# Reshaping an antibody against ribosome-binding factor A

Our target was ribosome-binding factor A, a bacterial protein that helps the small ribosomal subunit mature. The site was a stretch of β-sheet and the loop leaving it, and our binder was an antibody Fv.

Target: MRDGIETKSQRLLRIEHEIVRELSEILRAELKDPRVGFVTLLSCDVSPDLRSAVVHASPLGDARATAATMKGLQSAAGFLSTALGKRIHTRRTPSLTFVRDESIAQGVRVTTMIDEVVRRDERKAHGE

Starting design: VH: QVQLQQSGPDVVRPGVSVKISCKGSGYTFTKYGMHWVKQSHAKSLEWIGVINTGNGNTKYNQKFKGKAAITVDKSSSTAYLELARLTSEDSAIYYCASSKGKRAMLYWGQGTSVTVSS VL: DIVLTQSPATLSVTPGDSVSLSCRASQTISVQLHWYQQKSHESPRLLIKYAVIRVSGIPSRFSGSGSGTDFTLSINSVETEDFGMYFCQQNKSYPYTFGAGTKLELK

A model of the two together, with the target as the first chain:
Amino acid sequence: MRDGIETKSQRLLRIEHEIVRELSEILRAELKDPRVGFVTLLSCDVSPDLRSAVVHASPLGDARATAATMKGLQSAAGFLSTALGKRIHTRRTPSLTFVRDESIAQGVRVTTMIDEVVRRDERKAHGE
Amino acid sequence: QVQLQQSGPDVVRPGVSVKISCKGSGYTFTKYGMHWVKQSHAKSLEWIGVINTGNGNTKYNQKFKGKAAITVDKSSSTAYLELARLTSEDSAIYYCASSKGKRAMLYWGQGTSVTVSS
Amino acid sequence: DIVLTQSPATLSVTPGDSVSLSCRASQTISVQLHWYQQKSHESPRLLIKYAVIRVSGIPSRFSGSGSGTDFTLSINSVETEDFGMYFCQQNKSYPYTFGAGTKLELK
Repeated sequence: MRDGIETKSQRLLRIEHEIVRELSEILRAELKDPRVGFVTLLSCDVSPDLRSAVVHASPLGDARATAATMKGLQSAAGFLSTALGKRIHTRRTPSLTFVRDESIAQGVRVTTMIDEVVRRDERKAHGE
Repeated sequence: QVQLQQSGPDVVRPGVSVKISCKGSGYTFTKYGMHWVKQSHAKSLEWIGVINTGNGNTKYNQKFKGKAAITVDKSSSTAYLELARLTSEDSAIYYCASSKGKRAMLYWGQGTSVTVSS
Repeated sequence: DIVLTQSPATLSVTPGDSVSLSCRASQTISVQLHWYQQKSHESPRLLIKYAVIRVSGIPSRFSGSGSGTDFTLSINSVETEDFGMYFCQQNKSYPYTFGAGTKLELK
């Protein structure tokens, strides 16, 4: 970290992480599309002008279920972008395109699920 | 800084095998897929395959099954490409390239020239 | 296999010209099209990912557009350092494939 001054790339990384976090919550709390099954948002790539974001999603299920999830996410892109805009504090809310992340990230997904179980158990132990 | 350092050039006779190395540094090696790409002339690029460096799973271009074998040594952060039963058509520059998940290949090695001559 | 067709094969220009390079896919690849530059005796360099997202450190004179099957790389006001090969590449479906390239050269 350069004397507390964030670089442009570090700012974009923070925005990308914030987008993934907020979109994940919007999916859980607000999206009612029956085509969208279980899906984990892994990351996103945001253009430097903040006009576009490509969101990497990992749907769970067989081929039909995963295809339906990706179709539902893309159909809801406008709604999701609008909802995202109410939650983030950037100059511009990007348009969203969802792309499927496939088998090469398989080990990462398993680790993420294990971490969630551990975090849930830790919250129960501390603040039940 | 991320660096992919490949082994030096090879000149070999037809029919033998060659093994090219690609050592990754400056990033968490096991969180990135390692791709191999063949360039036969300055214009032609062909994707050979990819290895998940964390679990060792591979995916190959069908064209290179039986020709290429991709492996990884996690302890040394090194990926390998082995080419079998070389012919003159295998003479090319071979690149390793790293990506996270199903993303673009952002980091590239310097290339390894393989020349098959009699 | 998804075929990527790049045109033109060669583009001869004077520095300061603005140019467009075409890449067409044999079937839809949504936005999963990436552009690389390769200068003589160098490794490929990622310029644009996901059709439109310029990589950090790439000059703003480079831009990408398109989705589905038709994609364009634009270079506004070509500089002498831009001469070389340009490849498109898709990662929608295995095997990943590259176009044959467009050579950008001095007129």

Nothing was measured in a lab: every structure and every effect came from a computer prediction. Numbering runs sequentially along each chain, and binder residues are marked VH or VL.

At the start, VL lay across the sheet, around target D45, V54, H56 and V99, while VH reached the loop at target D101 and I104. Each candidate was built from, and compared with, the best design so far, which we will call the template.

## Candidate 1

We began with VH K102R, VL Y50P and VL Y94L. The CDR-H3 lysine had hydrogen-bonded to target D101 through its backbone. VL Y50, in CDR-L2, had rested on target V54 and H56, and VL Y94, in CDR-L3, had grazed target E102.

Computed binding went down sharply, and the model could not place the antibody reliably. Proline may have stripped away a useful aromatic surface.

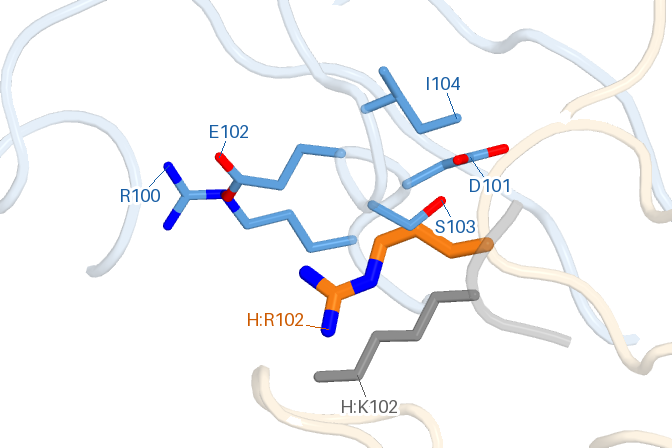
VH K102R near target R100 to I104, with the old side chain gray, the new one orange and target residues blue. Only one of the repeated predictions is pictured each time, with dashes for its possible hydrogen bonds; the text goes by what most predictions agree on, which may be fewer bonds.

## Candidate 2

Next came VH G101D, VL V52I and VL I53V. The CDR-H3 glycine had brushed target D101 and I104. In CDR-L2, the valine had skimmed target S52, and the isoleucine had leaned on target D45, S47 and V54.

Predicted binding was much weaker, with no trustworthy pose. Perhaps the glycine's position had little room for a side chain, or the shorter valine loosened the fit against the sheet.

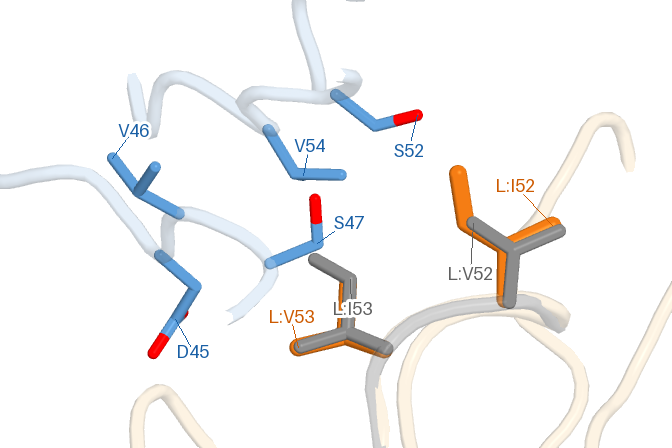
VL I53V and V52I near target D45, S47, S52 and V54, with the variant laid onto the template's pose.

## Candidate 3

This one combined VH G101S with VL S30F in CDR-L1 and VL K92N in CDR-L3. The glycine had lain at the target loop's edge, the serine had just reached target T97, and the lysine had no lasting partner.

It underperformed badly in silico and yielded no dependable complex. Such faint original contacts did not explain the loss.

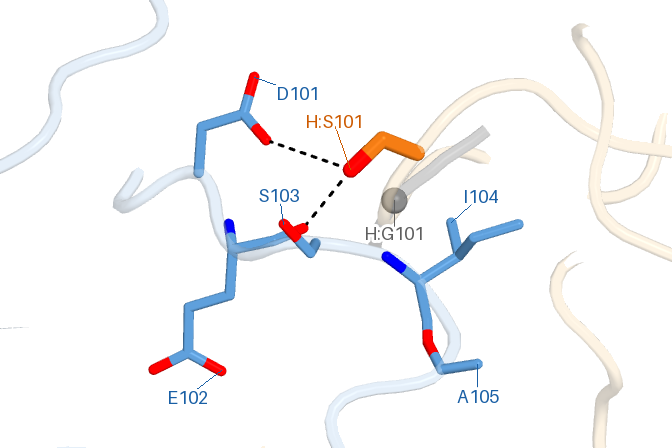
VH G101S beside target D101 to A105.

## Candidate 4

Here VH I51Y and VH N52L in CDR-H2 joined VL V31Q in CDR-L1. The isoleucine had no regular contact, the asparagine had hydrogen-bonded to the backbone of target I104, and the valine had sat against target T97.

The set was expected to hurt greatly, and the pose became uncertain. Leucine's side chain could not make that hydrogen bond, and glutamine may have suited the small packing contact poorly.

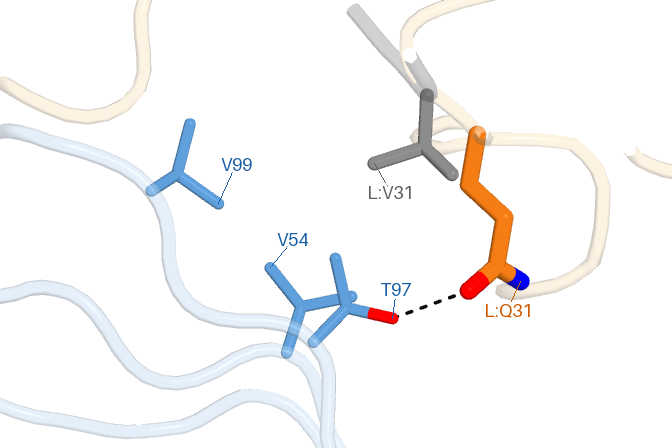
VL V31Q near target V54, T97 and V99.

## Candidate 5

The changes were VH V50M in CDR-H2, VL Q32I in CDR-L1 and VL K92R. Only the glutamine had made steady contact, lying against target V99.

Computed binding fell steeply, leaving no credible pose. Isoleucine might seem a natural partner for valine, but its branched shape may have fitted less well.

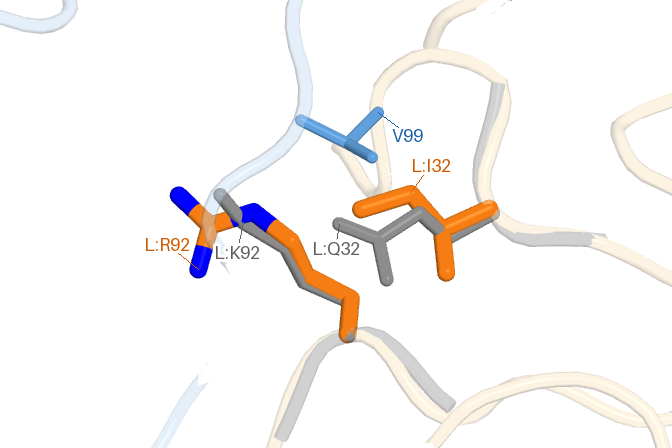
VL Q32I and K92R near target V99, with the variant overlaid on the template's pose.

## Candidate 6

We returned to the first candidate's positions with VH K102N, VL Y50Q and VL Y94F. The old residues had met target D101, the V54 and H56 pair, and, faintly, E102, respectively.

Predicted binding was weaker. In a shifted pose, the asparagine hydrogen-bonded to the backbone of target R100, the glutamine bonded to target D45 and H56, and the phenylalanine met target Q106. New salt bridges formed too, yet these polar gains may not have repaid the loss of the VL Y50 ring.

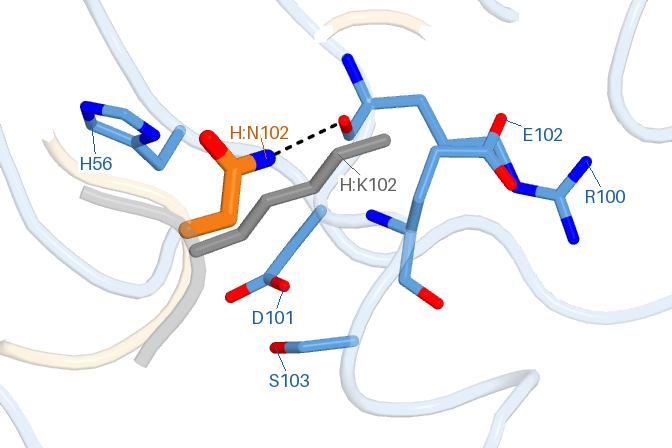
VH K102N near target H56 and R100 to S103, with the old binder laid onto the new pose.

## Candidate 7

Now came VH K102E and VH L106E in CDR-H3, with VL S56R in CDR-L2. Only the lysine had held a steady contact, with target D101.

Computed binding went up, and all three changes entered the template. The pose moved, and VH E102 kept the backbone bond to target D101 while adding a hydrogen bond to the backbone of target E102. VL R56 reached target S9 on a helix, and VH E106 found no partner. The added contacts may have outweighed having an acid beside target D101, though no change was tested alone.

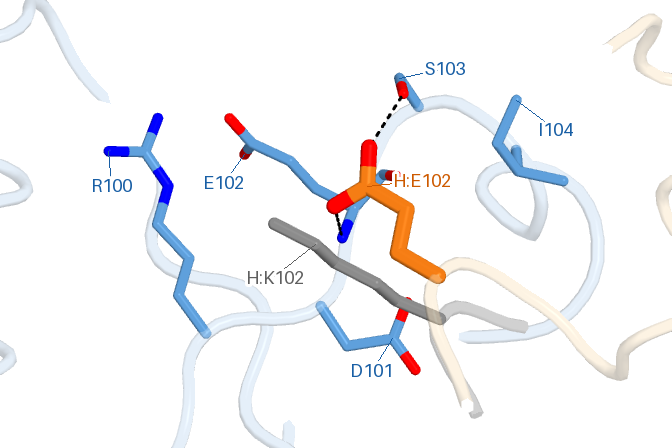
VH K102E beside target R100 to I104.

## Candidate 8

This candidate carried VH N52L, VL Y50H and, also in CDR-L2, VL R54F. The asparagine had bonded to target I104's backbone, the tyrosine had covered target V54 and H56, and the arginine had grazed target P48.

It underperformed by a wide margin in silico. As the antibody shifted, histidine kept the tyrosine's partners and bonded to target H56, phenylalanine settled on target P48, and leucine met target S103 and I104. The smaller ring or the missing backbone bond may have been costly.

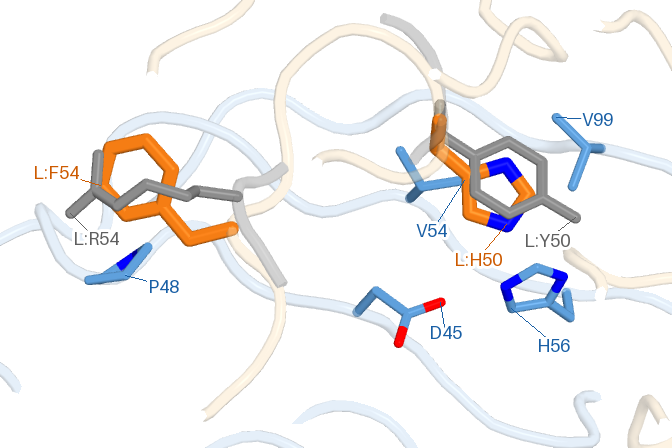
VL Y50H and R54F near target D45, P48, V54, H56 and V99.

## Candidate 9

All the changes lay in VL: Y50M, R56Q and Y94T. The old residues had touched, respectively, target V54 and H56, target S9 and, lightly, target I104.

Predicted binding was far weaker. In the altered pose, methionine still met target V54 and H56, glutamine moved to target T7 and K8, and threonine lost contact. Despite new bonds to target G4 and E6, a flexible chain was perhaps a poor substitute for a flat ring.

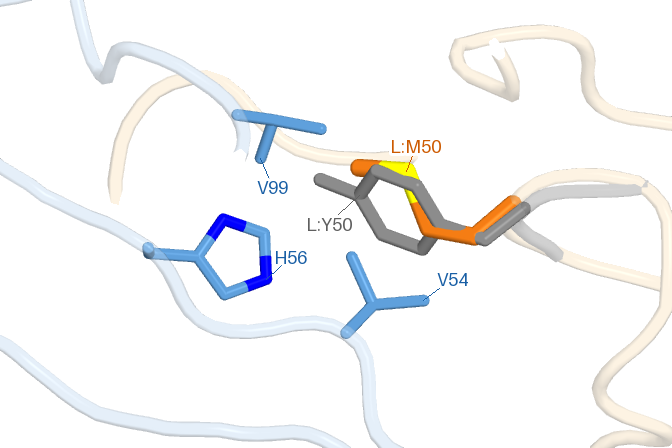
VL Y50M near target V54, H56 and V99, with the old binder placed on the new pose.

## Candidate 10

Next were VH N57T in CDR-H2, VL S30G and VL Y94F. The asparagine had no stable partner, while the serine and tyrosine had skimmed target T97 and I104, respectively.

These were expected to hurt. The antibody shifted, threonine met target I104, glycine lost contact and phenylalanine grazed target E102. VH R103 in CDR-H3 lost the salt bridge it had formed with target D101, a plausible cause.

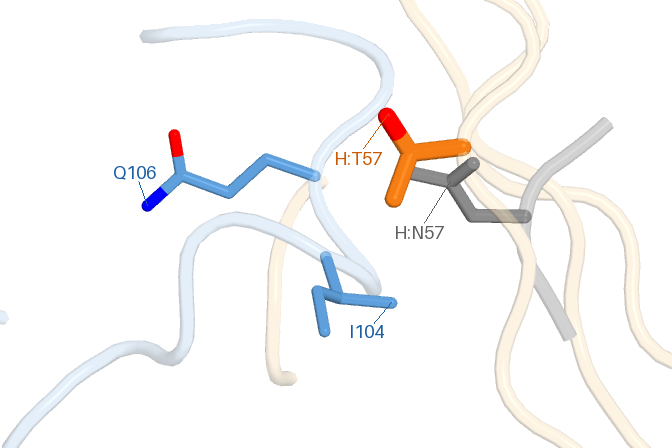
VH N57T near target I104 and Q106.

## Candidate 11

Here we had VH N55L in CDR-H2, VH G101I and VL V52I. All three old contacts were slight: the asparagine with target Q106, the glycine with target D101 and I104, and the valine with target S47 and S52.

Computed binding went down. Leucine reached target G107 in a shifted pose, but both isoleucines stayed marginal. VH E102 lost its backbone bond to target D101, possibly because replacing the neighboring glycine reshaped the loop.

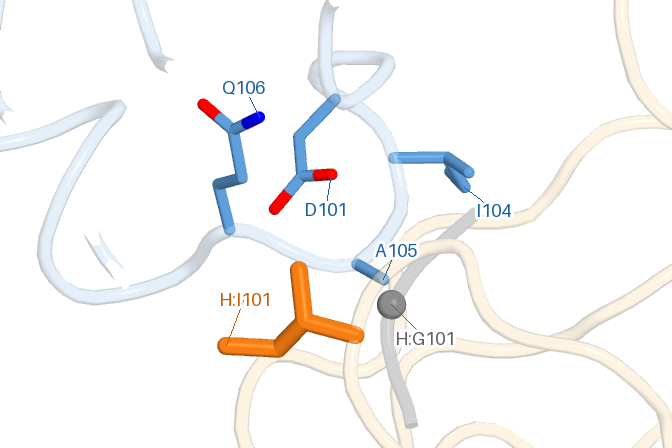
VH G101I near target D101 and I104 to Q106.

## Candidate 12

This set was VH E102S, VL Q32N and VL R56S. The glutamate had bonded to target D101 and E102, the glutamine had rested on target V99, and the arginine on target S9.

Predicted binding was much weaker, and no convincing pose emerged. Every replacement was shorter, so lost reach was a reasonable suspect.

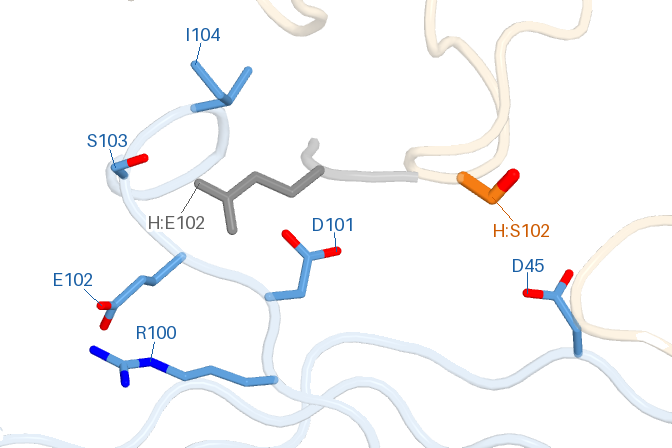
VH E102S near target D45 and R100 to I104, with the variant laid onto the template's pose.

## Candidate 13

Then came VH Y32H and VH G33W in CDR-H1, with VL V52A. The tyrosine had no steady contact, the glycine had brushed target I104, and the valine had grazed target S47 and S52.

This candidate strongly outperformed the template in silico and replaced it. Tryptophan lay against target E102, while histidine and alanine made no lasting contact. In the new pose, VH E102 gained a salt bridge with target R100, and VH N52 let go of target I104. The large ring may have filled a gap and seated CDR-H3 better, but it was not tested separately.

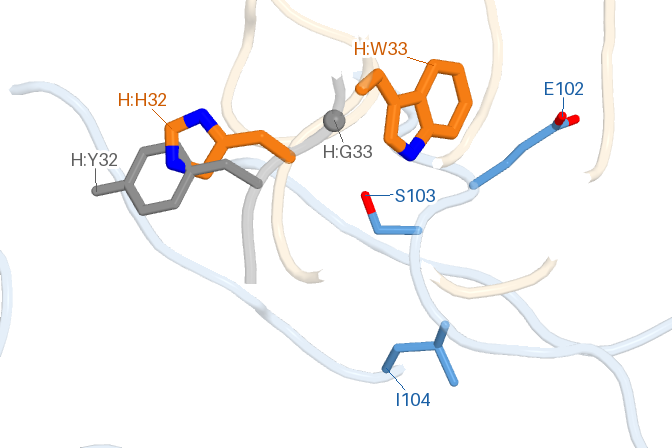
VH G33W and Y32H near target E102, S103 and I104.

## Candidate 14

The changes here were VH W33F, VH R103W and VL Y50K. The tryptophan had pressed on target E102, and the tyrosine on target V54, H56 and V99. The arginine had bonded to target S43, leaned on H56 and paired with D101.

Computed binding dropped heavily, without a reliable pose. Three main contact residues changed at once, and losing the arginine's charge was one likely cost.

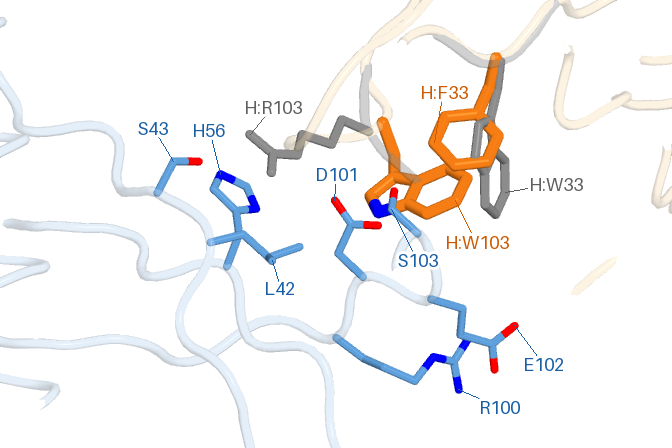
VH R103W and W33F near target S43, H56 and R100 to S103, with the variant overlaid on the template's pose.

## Candidate 15

We moved to VH K100Y in CDR-H3, VL I53T and VL R56Y. The lysine had skimmed target D101, the isoleucine had rested on target D45 and S47, and the arginine by now only grazed target S9.

These were expected to hurt substantially. The VH tyrosine brushed target S103, threonine kept only target D45, and the VL tyrosine met target T7 and K8. The accompanying shift pulled VH W33 off target E102 and broke VH E102's backbone bond to target D101, which probably mattered more.

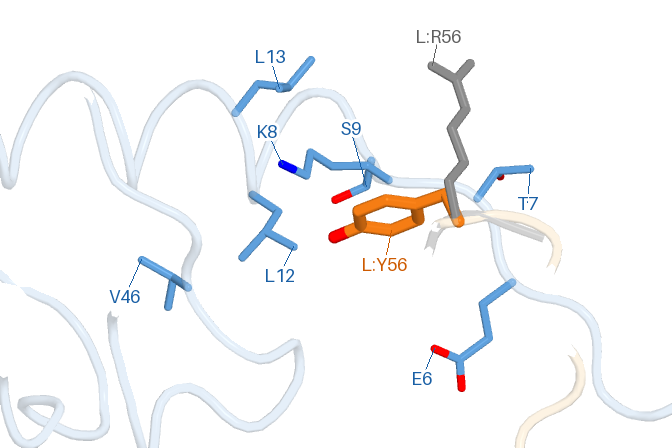
VL R56Y near target E6 to S9, L12, L13 and V46.

## Candidate 16

This one joined VH K100T, VL Q32E and VL Y94S. The lysine and tyrosine had lightly touched target D101 and R100, respectively, and the glutamine had lain against target V99.

Predicted binding was far weaker. After a shift, threonine met target I104, glutamate stayed on target V99 and serine lost contact. A charge against a hydrophobic valine may have been costly, and easing VH E102's like-charge contact with target D101 did not rescue the design.

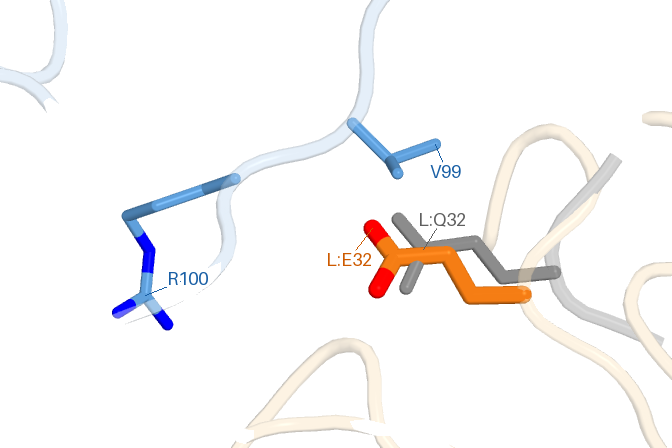
VL Q32E beside target V99 and R100.

## Candidate 17

These changes all lay in VH: W33G, E102P and, in CDR-H3, M105L. The tryptophan had covered target E102, the glutamate had bonded to target R100, D101 and E102, and the methionine had no steady partner.

The candidate underperformed severely in silico. In a shifted pose, glycine only grazed target A105, leucine found no partner, and VH R103 left target H56. Proline rested on target D101 and Q106 without the glutamate's bonds. Lacking both a charge and a backbone NH, it was probably ill suited to this polar loop.

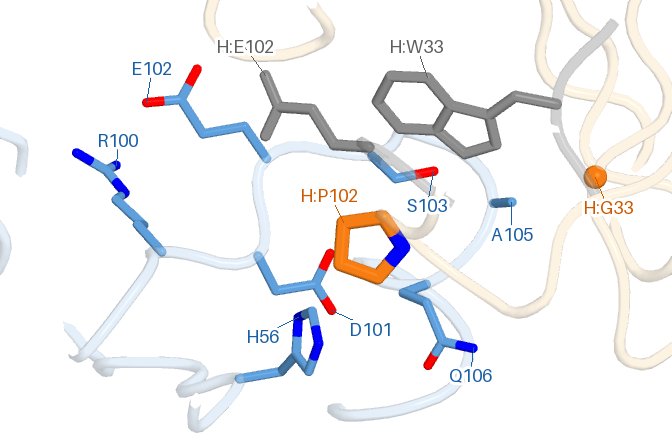
VH E102P and W33G near target H56, R100 to S103, A105 and Q106.

## What this target wants from a binder

The best design was candidate 13, with a confidently modelled interface and much stronger predicted binding than the start. It carried VH Y32H, G33W, K102E and L106E, and VL V52A and S56R.

Final design: VH: QVQLQQSGPDVVRPGVSVKISCKGSGYTFTKHWMHWVKQSHAKSLEWIGVINTGNGNTKYNQKFKGKAAITVDKSSSTAYLELARLTSEDSAIYYCASSKGERAMEYWGQGTSVTVSS VL: DIVLTQSPATLSVTPGDSVSLSCRASQTISVQLHWYQQKSHESPRLLIKYAAIRVRGIPSRFSGSGSGTDFTLSINSVETEDFGMYFCQQNKSYPYTFGAGTKLELK

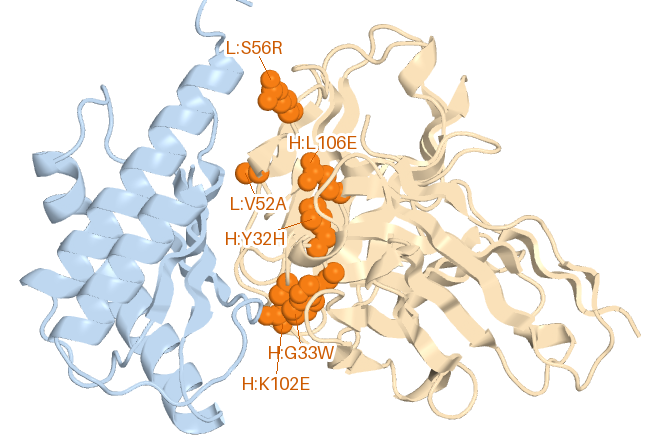
The final complex, with the target pale blue, the binder pale orange and side chains that differ from the start shown as orange spheres.

Because changes always came in groups, these preferences remain inferences. At the target's loop, the predictions favored a large aromatic at VH 33 and a lysine at VH 59, both meeting target E102. They favored glutamate at VH 102, pairing with target R100 and hydrogen-bonding along the loop, and arginine at VH 103, linking target S43, H56 and D101.

On the sheet, they favored keeping VL Y50's ring over target V54, H56 and V99, and VL Q32's long, neutral side chain on V99. Aliphatic VL V31 and I53 rested on target T97 and on D45 and S47, respectively, while framework VL K49 paired with D45.

The predictions argued against replacing VL Y50 or Q32, giving VH G101 a side chain, or shortening VH E102, since every candidate that did so underperformed. New contacts at the rim were no guarantee of a gain. What the predictions favored was a firmer hold on the target's loop with the sheet packing preserved.